# Design review: an antibody Fv against a Pasteurella Gp49 family protein

Target, a Gp49 family protein from Pasteurella (possibly one domain of it): MKNYLTKEYLESLVVKTEYHRLTQSLTVCVLTLKNGFEVLGQSAVADPNNYNQEIGENIAYEDAFGKIWQLEGYFLKTKISKNQ

Starting Fv: VH: EVQLQESGPSLVKPSQTLSLTCSVTGDSVTSGSWSWIRKFPGNKLEYMGYILKSGNVFYHPSLKSRISITRDTSKNQYYLQLNSVTTEDTATYYCASTSKAVWGAGTTVTVSS VL: DIVLTQSPATLSVTPGDSVSLSCRASQSVGIELHWYQQKSHESPRLLIKYISESVSGIPSRFSGSGSGTDFTLSINSVETEDFGMYFCQQSWKNPRTFGGGTKLEIK

Predicted structure:
């Protein structure tokens, strides 16, 4: 059992990725994890004329993925504390 | 033991589509993340993209408009499609799993008229 | 893109020498820095993962160190089989990128 997290491990927890353009300026990413938990990320532009779907989706994905780091970090800390 | 093997044409004409297949044995194509990496003349490596267990894909931005990575669970294969090739796409192409530290032997593709 | 700059471009050594290969990242890559060896006509081979983690089947003379943006691959007592190209690679941000490589050659 590793006492640290890697990006590849966290990527392996994601079983579904969805993108939704909710407004002229807002893109949302929903990541569904193995355990069914859902994590939301977002991206927005100030001027809708600057909207780019690929850029928006990438930013929203990274926003959601950053939250997985925090969730899994907490879970790992909890596991370590229980084994002490 | 996980093994990867590239297959496809060794010669492609400019403006055509390069299509490569990676056959996976010893593991399921849906059990991990699978990559395409190429080596140019002059020993420069480029991480072209990868497909995750979820089916989500990531591509190098310089290739985004012309690259596709897909997989077929029933054949246990994953694929590279690179559209509108030029001579600058001449390279050795590798399929790989970086998490499993496994690489195919590589296939050299020349783009020439 | 995160740029990985390797130095020197070429390193000429005699078997038995100990050497260090440098990789510098244009921004922090956390622990997501890996080292590969590639010999002529072979596929890349993972030597070190996550800065300093050993890989099964790799001789103990290979070791990695560093943090943040500065990383080193060390080879203690180079053997004739070690000559070839060495690449660092980061997996922290997309696109994943390789360094330009260091050629290790016989003096």
């Amino acid at each position: 059992m590793k006492n640290y997290l890697t990006k590849e491990y966290l990527e392996s927890l994601v079983v579904k990725t969805e993108y939704h353009r909710l407004t002229q300026s807002l893109t949302v990413c929903v990541l569904t994890l193995k355990n069914g938990f859902e994590v939301l990320g977002q991206s927005a532009v100030a001027d809708p004329n600057n909207y780019n779907q690929e850029i928006g989706e990438n930013i929203a994905y990274e926003d959601a993925f950053g939250k997985i780091w925090q969730l899994e970090g907490y879970f790992l800390k909890t596991k370590i504390s229980k084994n002490q | 033991e996980v093994q990867l093997q590239e297959s496809g044409p060794s010669l492609v004409k400019p403006s055509q589509t390069l299509s490569l297949t990676c056959s996976v044995t010893g593991d399921s194509v849906t059990s991990g993340s699978w990559s395409w990496i190429r080596k140019f003349p002059g020993n420069k490596l480029e991480y072209m993209g990868y497909i995750l267990k979820s089916g989500n894909v990531f591509y190098h931005p310089s290739l985004k408009s012309r690259i596709s990575i897909t997989r077929d669970t029933s054949k246990n294969q994953y694929y590279l499609q690179l559209n509108s090739v030029t001579t600058e796409d001449t390279a050795t192409y590798y399929c790989a799993s970086t998490s499993k530290a496994v690489w195919g032997a590589g296939t050299t593709v020349t783009v020439s008229s | 893109d995160i740029v990985l700059t390797q130095s020197p471009a070429t390193l000429s050594v005699t078997p038995g020498d100990s050497v260090s290969l440098s990789c510098r990242a244009s921004q922090s890559v956390g622990i997501e820095l890996h080292w590969y060896q590639q010999k002529s006509h072979e596929s890349p081979r993972l030597l070190i993962k996550y800065i300093s983690e050993s890989v099964s089947g790799i001789p103990s003379r290979f070791s990695g160190s560093g943090s943040g943006t500065d990383f080193t691959l060390s080879i203690n007592s180079v053997e004739t089989e070690d000559f070839g190209m060495y690449f660092c690679q980061q997996s922290w941000k997309n696109p994943r990128t390789f360094g330009g490589g260091t050629k290790l050659e016989i003096k």

Residues are numbered sequentially along each chain, not by an antibody scheme. The site centred on the target helix carrying Lys7, Glu8 and Glu11. On one side, the light chain met the target's N-terminal loop at Tyr4 and Thr6 and reached its Trp69. On the other, heavy-chain CDR-H2 lay along target Val14 to Thr17 and against target Tyr61.

Target and binder were modelled together, so every structure and outcome here is a prediction rather than a measurement. Each candidate was compared with the reference, the best design up to that point.

## The central helix and its flanks

The first candidate changed heavy-chain serine 33 to asparagine, heavy-chain tyrosine 50 to tryptophan and light-chain glutamate 32 to aspartate. It ranked worse. Heavy-chain Tyr50 had hydrogen-bonded to target Glu11, and light-chain Glu32 to the backbone of target Lys7. A larger ring and a shorter acid may have disturbed those bonds, but the candidate could not be placed reliably.

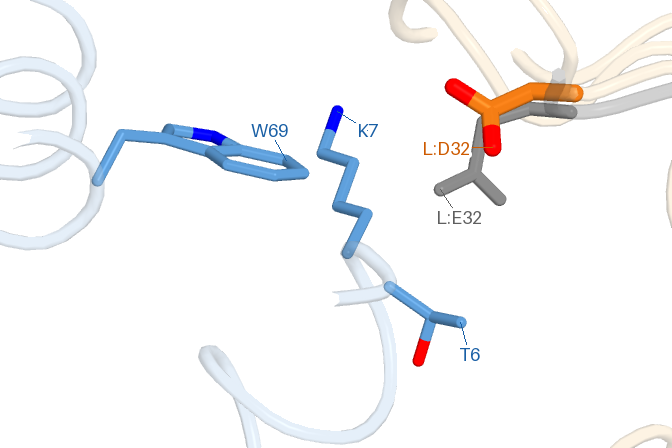
Light-chain glutamate 32 to aspartate, overlaid on the earlier pose, with the old side chain gray, the new one orange and target Thr6, Lys7 and Trp69 blue. Each close-up shows one of several predicted models, with close polar atoms joined by dashes; the discussion ignores those that don't recur across predictions.

Changing heavy-chain serine 54 to alanine and serine 99 to tyrosine gave a candidate that ranked better and became the reference. Ala54 kept the packing on target Val14 and Val15 and added Lys16, suggesting that a methyl group suited this partly nonpolar patch. Tyr99 rested against target Glu8 without serine's hydrogen bonds. New hydrogen bonds joined heavy-chain Asn56 to target Thr17 and light-chain Tyr50 to target Glu8. Neither change was tested alone.

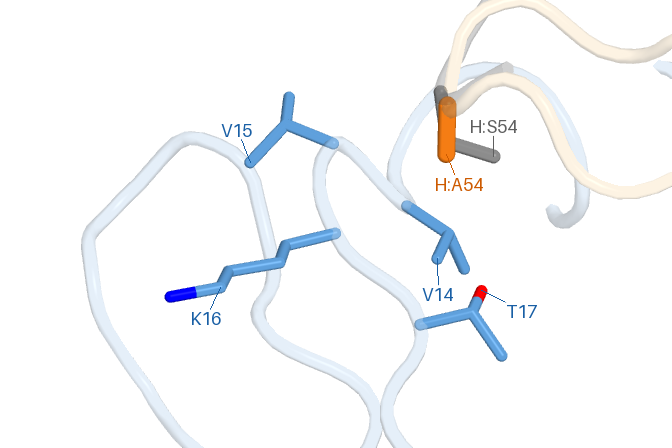
Heavy-chain serine 54 to alanine, beside target Val14, Val15, Lys16 and Thr17.

The next candidate combined heavy-chain leucine 52 to isoleucine and lysine 53 to proline with light-chain tyrosine 50 to aspartate. It ranked far better, and all three changes were carried forward. Heavy-chain Ile52 still lay against target Glu11, while Pro53 touched target Ser12 and removed a positive charge from beside target Lys34. Light-chain Asp50 traded contacts with target Thr6 and Glu8 for a salt bridge to Lys2 and hydrogen bonding and packing with Tyr4.

Heavy-chain Ala54 also gained a backbone-to-backbone hydrogen bond with target Val14, and heavy-chain Asn56 a hydrogen bond to target Tyr19. Better charge matching and a better-seated CDR-H2 may both have contributed.

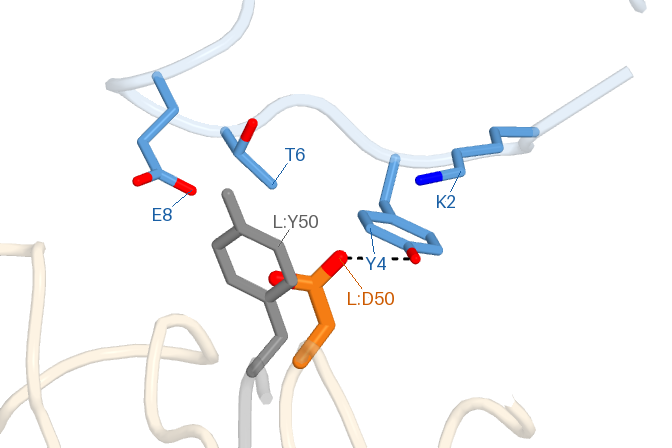
Light-chain tyrosine 50 to aspartate, with target Lys2, Tyr4, Thr6 and Glu8.

## The strand edge and the surroundings of target Glu8

With heavy-chain alanine 54 to asparagine and tyrosine 99 to arginine, the design ranked far worse. Ala54 had fitted against target Val14 to Lys16, and Tyr99 against target Glu8 and Tyr9. No dependable pose emerged, so crowding of the strand by asparagine remained only a possibility.

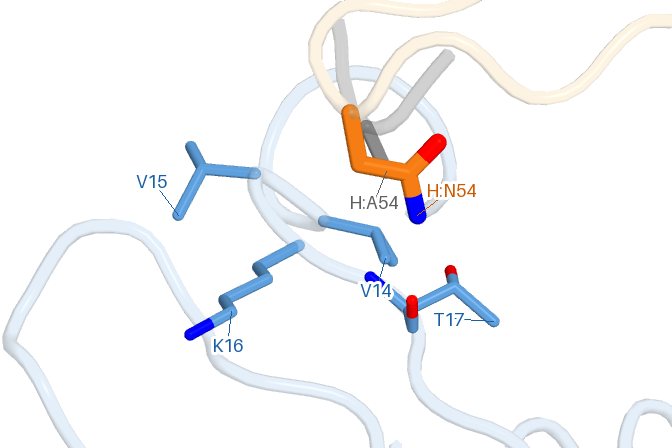
Heavy-chain alanine 54 to asparagine, overlaid on the earlier pose beside target Val14 to Thr17.

Light-chain serine 91 to threonine, paired with asparagine 94 to phenylalanine in the same loop, ranked far worse. Ser91 had packed against target Glu8, while Asn94 only grazed target Lys7. The added bulk may have upset CDR-L3, but the model was too uncertain to show new contacts.

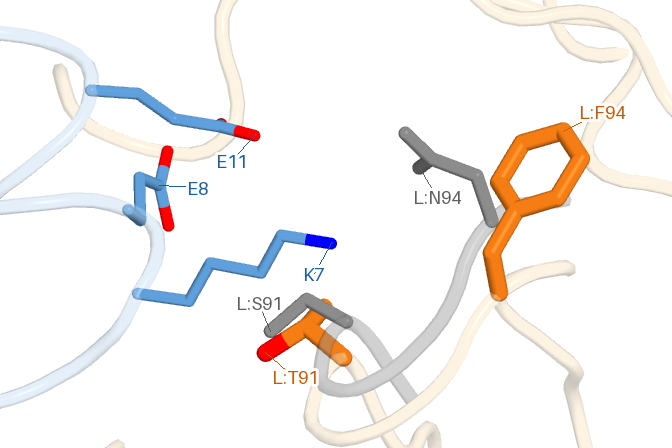
Light-chain serine 91 to threonine and asparagine 94 to phenylalanine, near target Lys7, Glu8 and Glu11.

Another candidate changed heavy-chain alanine 54 to aspartate and tyrosine 99 to glycine, and ranked far worse. It had no trustworthy placement. Plausibly, a charge was unwelcome beside target Val14 and Val15, and glycine could not replace the ring's packing on target Glu8 and Tyr9.

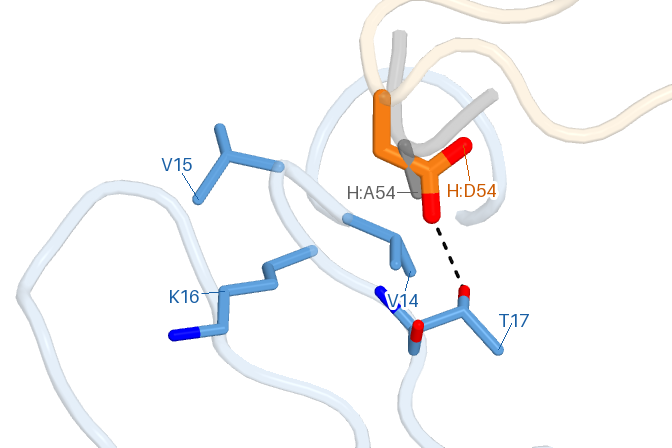
Heavy-chain alanine 54 to aspartate, next to target Val14 to Thr17.

## The N-terminal loop

When light-chain aspartate 50 went to tyrosine and light-chain serine 91 to aspartate, the candidate ranked far worse. Tyr50 leaned on target Thr6, giving up the links to target Lys2 and Tyr4. Asp91 lost the packing on target Glu8, perhaps through repulsion between acids, and only brushed target Lys7. Heavy-chain contacts suffered too, including the hydrogen bond from Thr98 to target Glu8.

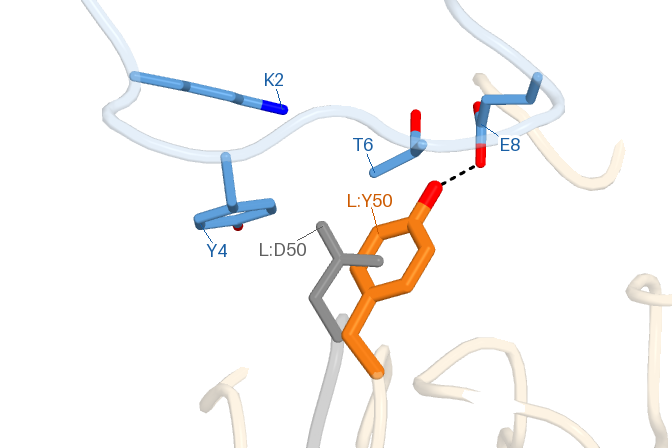
Light-chain aspartate 50 to tyrosine, with target Lys2, Tyr4, Thr6 and Glu8.

Heavy-chain proline 53 to leucine and tyrosine 99 to phenylalanine came with light-chain aspartate 50 to glutamine. The combination ranked far worse. Leu53 touched target Val15 instead of Ser12, Phe99 kept target Glu8 but lost Tyr9, and neutral Gln50 left target Lys2 and Tyr4 for Thr6. CDR-H2 also lost its hydrogen bonds to target Val14 and Tyr19, consistent with proline having shaped that loop.

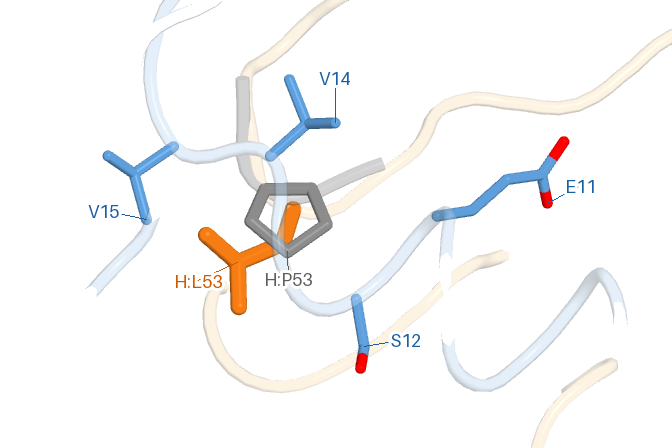
Heavy-chain proline 53 to leucine, among target Glu11, Ser12, Val14 and Val15.

## The strand edge and the helix's acidic face

A candidate carrying heavy-chain isoleucine 52 to tyrosine, heavy-chain alanine 54 to valine and light-chain serine 91 to lysine ranked far worse. Each change enlarged a residue already touching the target, at its Glu11, Val14 to Lys16 and Glu8 respectively. Crowding was plausible, though no reliable complex was available to confirm it.

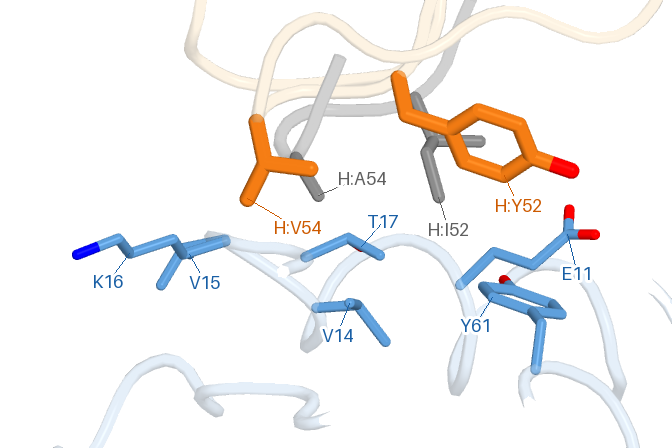
Heavy-chain alanine 54 to valine and isoleucine 52 to tyrosine, overlaid on the earlier pose with target Glu11, Val14 to Thr17 and Tyr61.

Heavy-chain alanine 54 to isoleucine with light-chain serine 91 to tyrosine ranked far worse. The small originals had nestled against the target's strand edge and Glu8, where large replacements may not have fitted. The new contacts could not be determined.

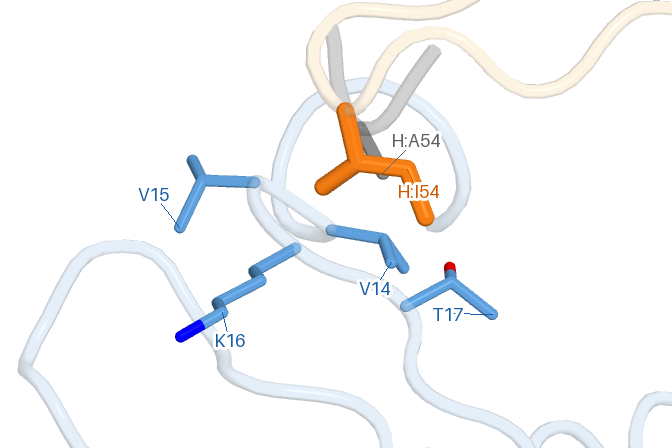
Heavy-chain alanine 54 to isoleucine, overlaid on the earlier pose along target Val14 to Thr17.

Next came heavy-chain isoleucine 52 to lysine and light-chain histidine 34 to lysine, which together ranked worse. Light-chain Lys34 formed a salt bridge with target Glu8, which histidine had hardly reached. However, heavy-chain Lys52 only skimmed target Glu11 and Tyr61, and CDR-H2 lost hydrogen bonds to target Val14 and Thr17. The new charge pair apparently did not repay the looser fit.

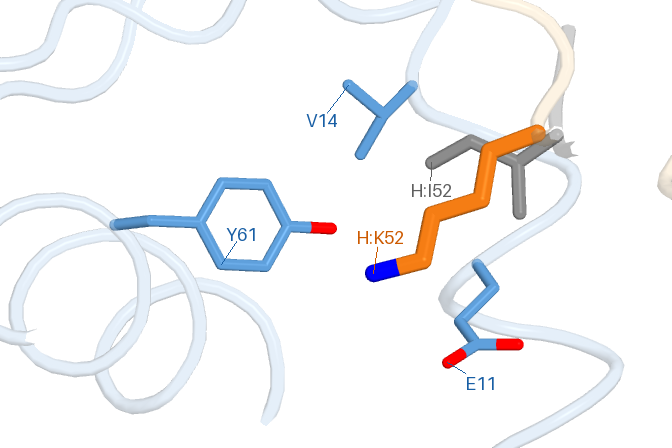
Heavy-chain isoleucine 52 to lysine, with target Glu11, Val14 and Tyr61.

Changing light-chain histidine 34 to lysine and serine 91 to lysine produced a candidate that ranked worse. Both lysines made salt bridges to target Glu8, where the originals had made none, while light-chain Arg96 lost its packing there. These mostly favorable contacts did not explain the result, although clustering positive charges may have carried a cost.

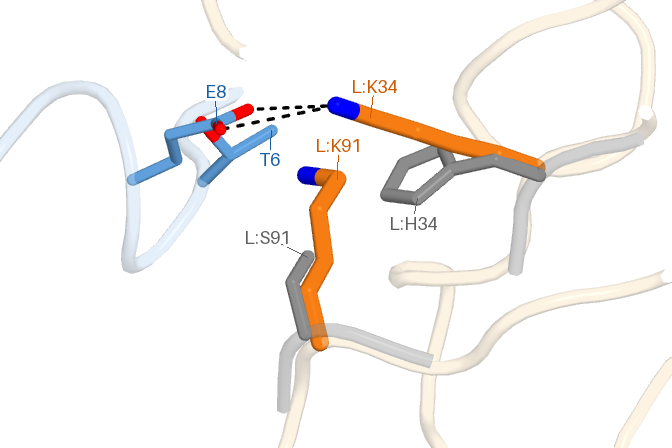
Light-chain serine 91 to lysine and histidine 34 to lysine, near target Thr6 and Glu8.

The pairing of heavy-chain alanine 54 to valine with light-chain arginine 96 to tyrosine ranked far worse. Val54 kept alanine's packing but not its backbone bond to target Val14. Tyr96 hydrogen-bonded to target Lys7, probably a poor exchange for arginine's salt bridges to target Glu8 and Glu11. The salt bridge from heavy-chain Lys64 to target Glu54 also disappeared.

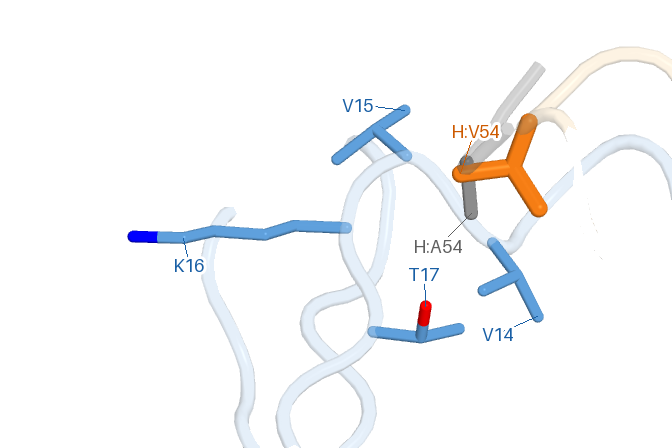
Heavy-chain alanine 54 to valine, against target Val14 to Thr17.

Light-chain histidine 34 to asparagine and serine 91 to threonine together ranked better, making this candidate the reference. Asn34 had no lasting target contact, and Thr91 packed against target Glu8 as serine had. The gains lay elsewhere. Light-chain Lys49 exchanged its proximity to target Lys2 for a salt bridge with target Glu8, light-chain Glu32 hydrogen-bonded to that glutamate's backbone, and heavy-chain Ile52 reached target Val14. The benefit therefore seemed indirect. Thr91 had ranked far worse alongside light-chain Phe94, so the accompanying change mattered.

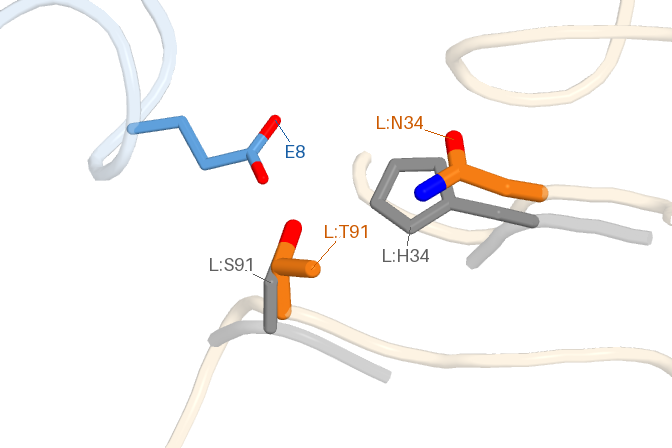
Light-chain serine 91 to threonine and histidine 34 to asparagine, around target Glu8.

## The target's aromatic residues and nearby packing

Heavy-chain phenylalanine 58 to lysine plus light-chain aspartate 50 to methionine ranked far worse. The changes removed a ring that had rested on target Tyr61 and the acid paired with target Lys2. Either loss could have mattered, and the candidate found no convincing pose.

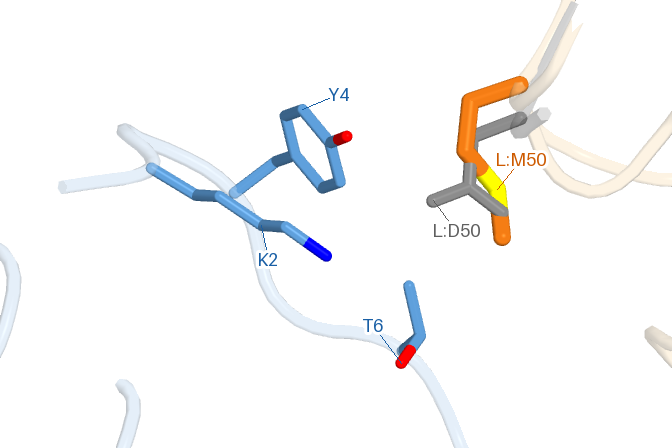
Light-chain aspartate 50 to methionine, beside target Lys2, Tyr4 and Thr6.

With heavy-chain phenylalanine 58 to tyrosine and light-chain aspartate 50 to tyrosine, the candidate ranked far worse. Tyr58 kept the packing on target Tyr61 and added a hydrogen bond. Light-chain Tyr50 lay against target Tyr4 and Thr6 and hydrogen-bonded to target Glu8. The likelier cost was electrostatic: the salt bridge to target Lys2 vanished, and light-chain Lys49 lost its bridge to target Glu8 and again sat near Lys2.

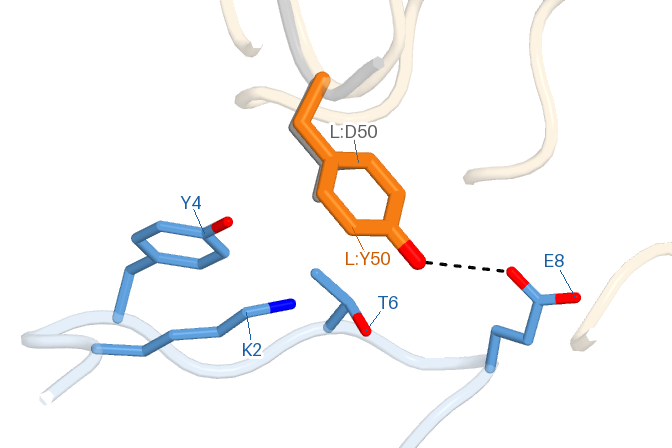
Light-chain aspartate 50 to tyrosine, among target Lys2, Tyr4, Thr6 and Glu8.

Changing heavy-chain tyrosine 99 to isoleucine and light-chain tryptophan 92 to tyrosine left the ranking about level, and the reference stayed. Ile99 kept the packing on target Glu8 and bonded to it through its own backbone, but lost target Tyr9. Tyr92 gave up tryptophan's backbone bond to target Lys7 and its packing on target Trp69. The effects may have cancelled, or both may have been small.

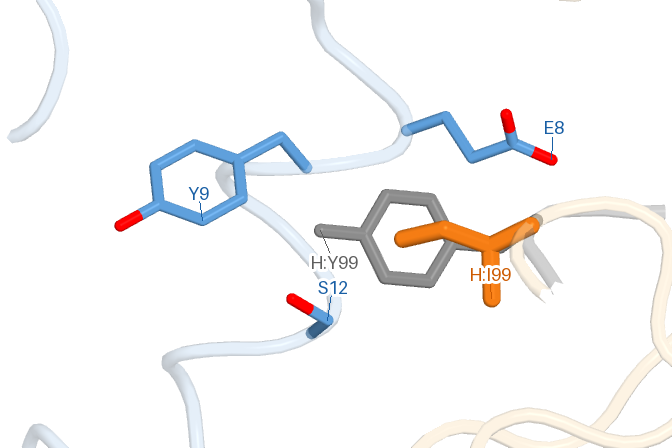
Heavy-chain tyrosine 99 to isoleucine, with target Glu8, Tyr9 and Ser12.

A candidate with heavy-chain isoleucine 52 to leucine and light-chain leucine 33 to phenylalanine ranked far worse. Leu52 retained target Glu11 but lost Val14, and heavy-chain Asn56 came off target Tyr61. Light-chain position 33 had no stable target contact before or after, yet neighbouring Glu32 lost its bond to the backbone of target Glu8. The larger ring may have shifted CDR-L1 from within.

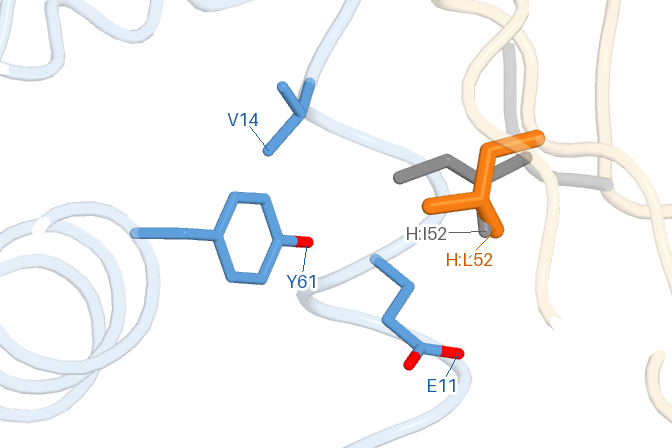
Heavy-chain isoleucine 52 to leucine, near target Glu11, Val14 and Tyr61.

## The whole interface

The best design overall: VH: EVQLQESGPSLVKPSQTLSLTCSVTGDSVTSGSWSWIRKFPGNKLEYMGYIIPAGNVFYHPSLKSRISITRDTSKNQYYLQLNSVTTEDTATYYCASTYKAVWGAGTTVTVSS VL: DIVLTQSPATLSVTPGDSVSLSCRASQSVGIELNWYQQKSHESPRLLIKDISESVSGIPSRFSGSGSGTDFTLSINSVETEDFGMYFCQQTWKNPRTFGGGTKLEIK

It carried heavy-chain Ile52, Pro53, Ala54 and Tyr99 with light-chain Asn34, Asp50 and Thr91. It ranked far better than the start, and its interface was predicted with confidence.

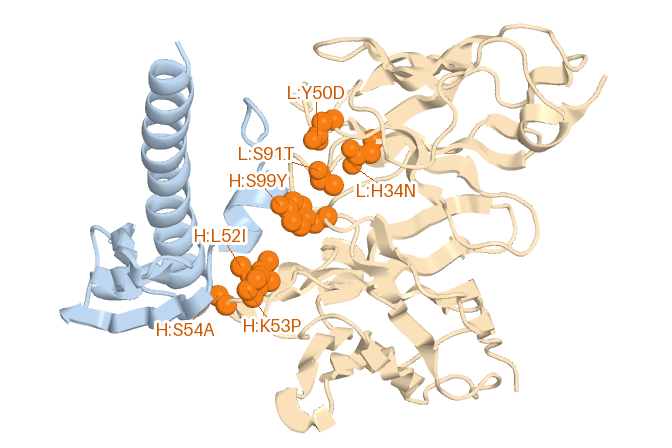
The final complex, with the target pale blue, the binder pale orange and side chains that differ from the start as orange spheres.

Because changes always came in groups, preferences at single positions remained inferences. Along the target's strand edge, the predictions favored a compact heavy-chain CDR-H2: branched, nonpolar Ile52, rigid Pro53 and small Ala54, whose backbone paired with target Val14. Polar heavy-chain Asn56 bonded to target Thr17 and Tyr19, and aromatic heavy-chain Phe58 covered target Tyr61.

At the target's Lys2 and Tyr4, they favored an acid, light-chain Asp50. Around target Glu8 and Glu11, they favored keeping the positive charges of light-chain Arg96 and Lys49 and the hydrogen bonds of heavy-chain Tyr50 and Thr98, with modest, neutral side chains at light-chain 34 and 91. Heavy-chain 99 appeared to accept either tyrosine or isoleucine.

The predictions went against every candidate that replaced light-chain Asp50 or Arg96, enlarged heavy-chain Ala54, or added positive charge near the acidic helix. A new salt bridge was not enough on its own: the favored designs matched charges while preserving close packing and backbone hydrogen bonds.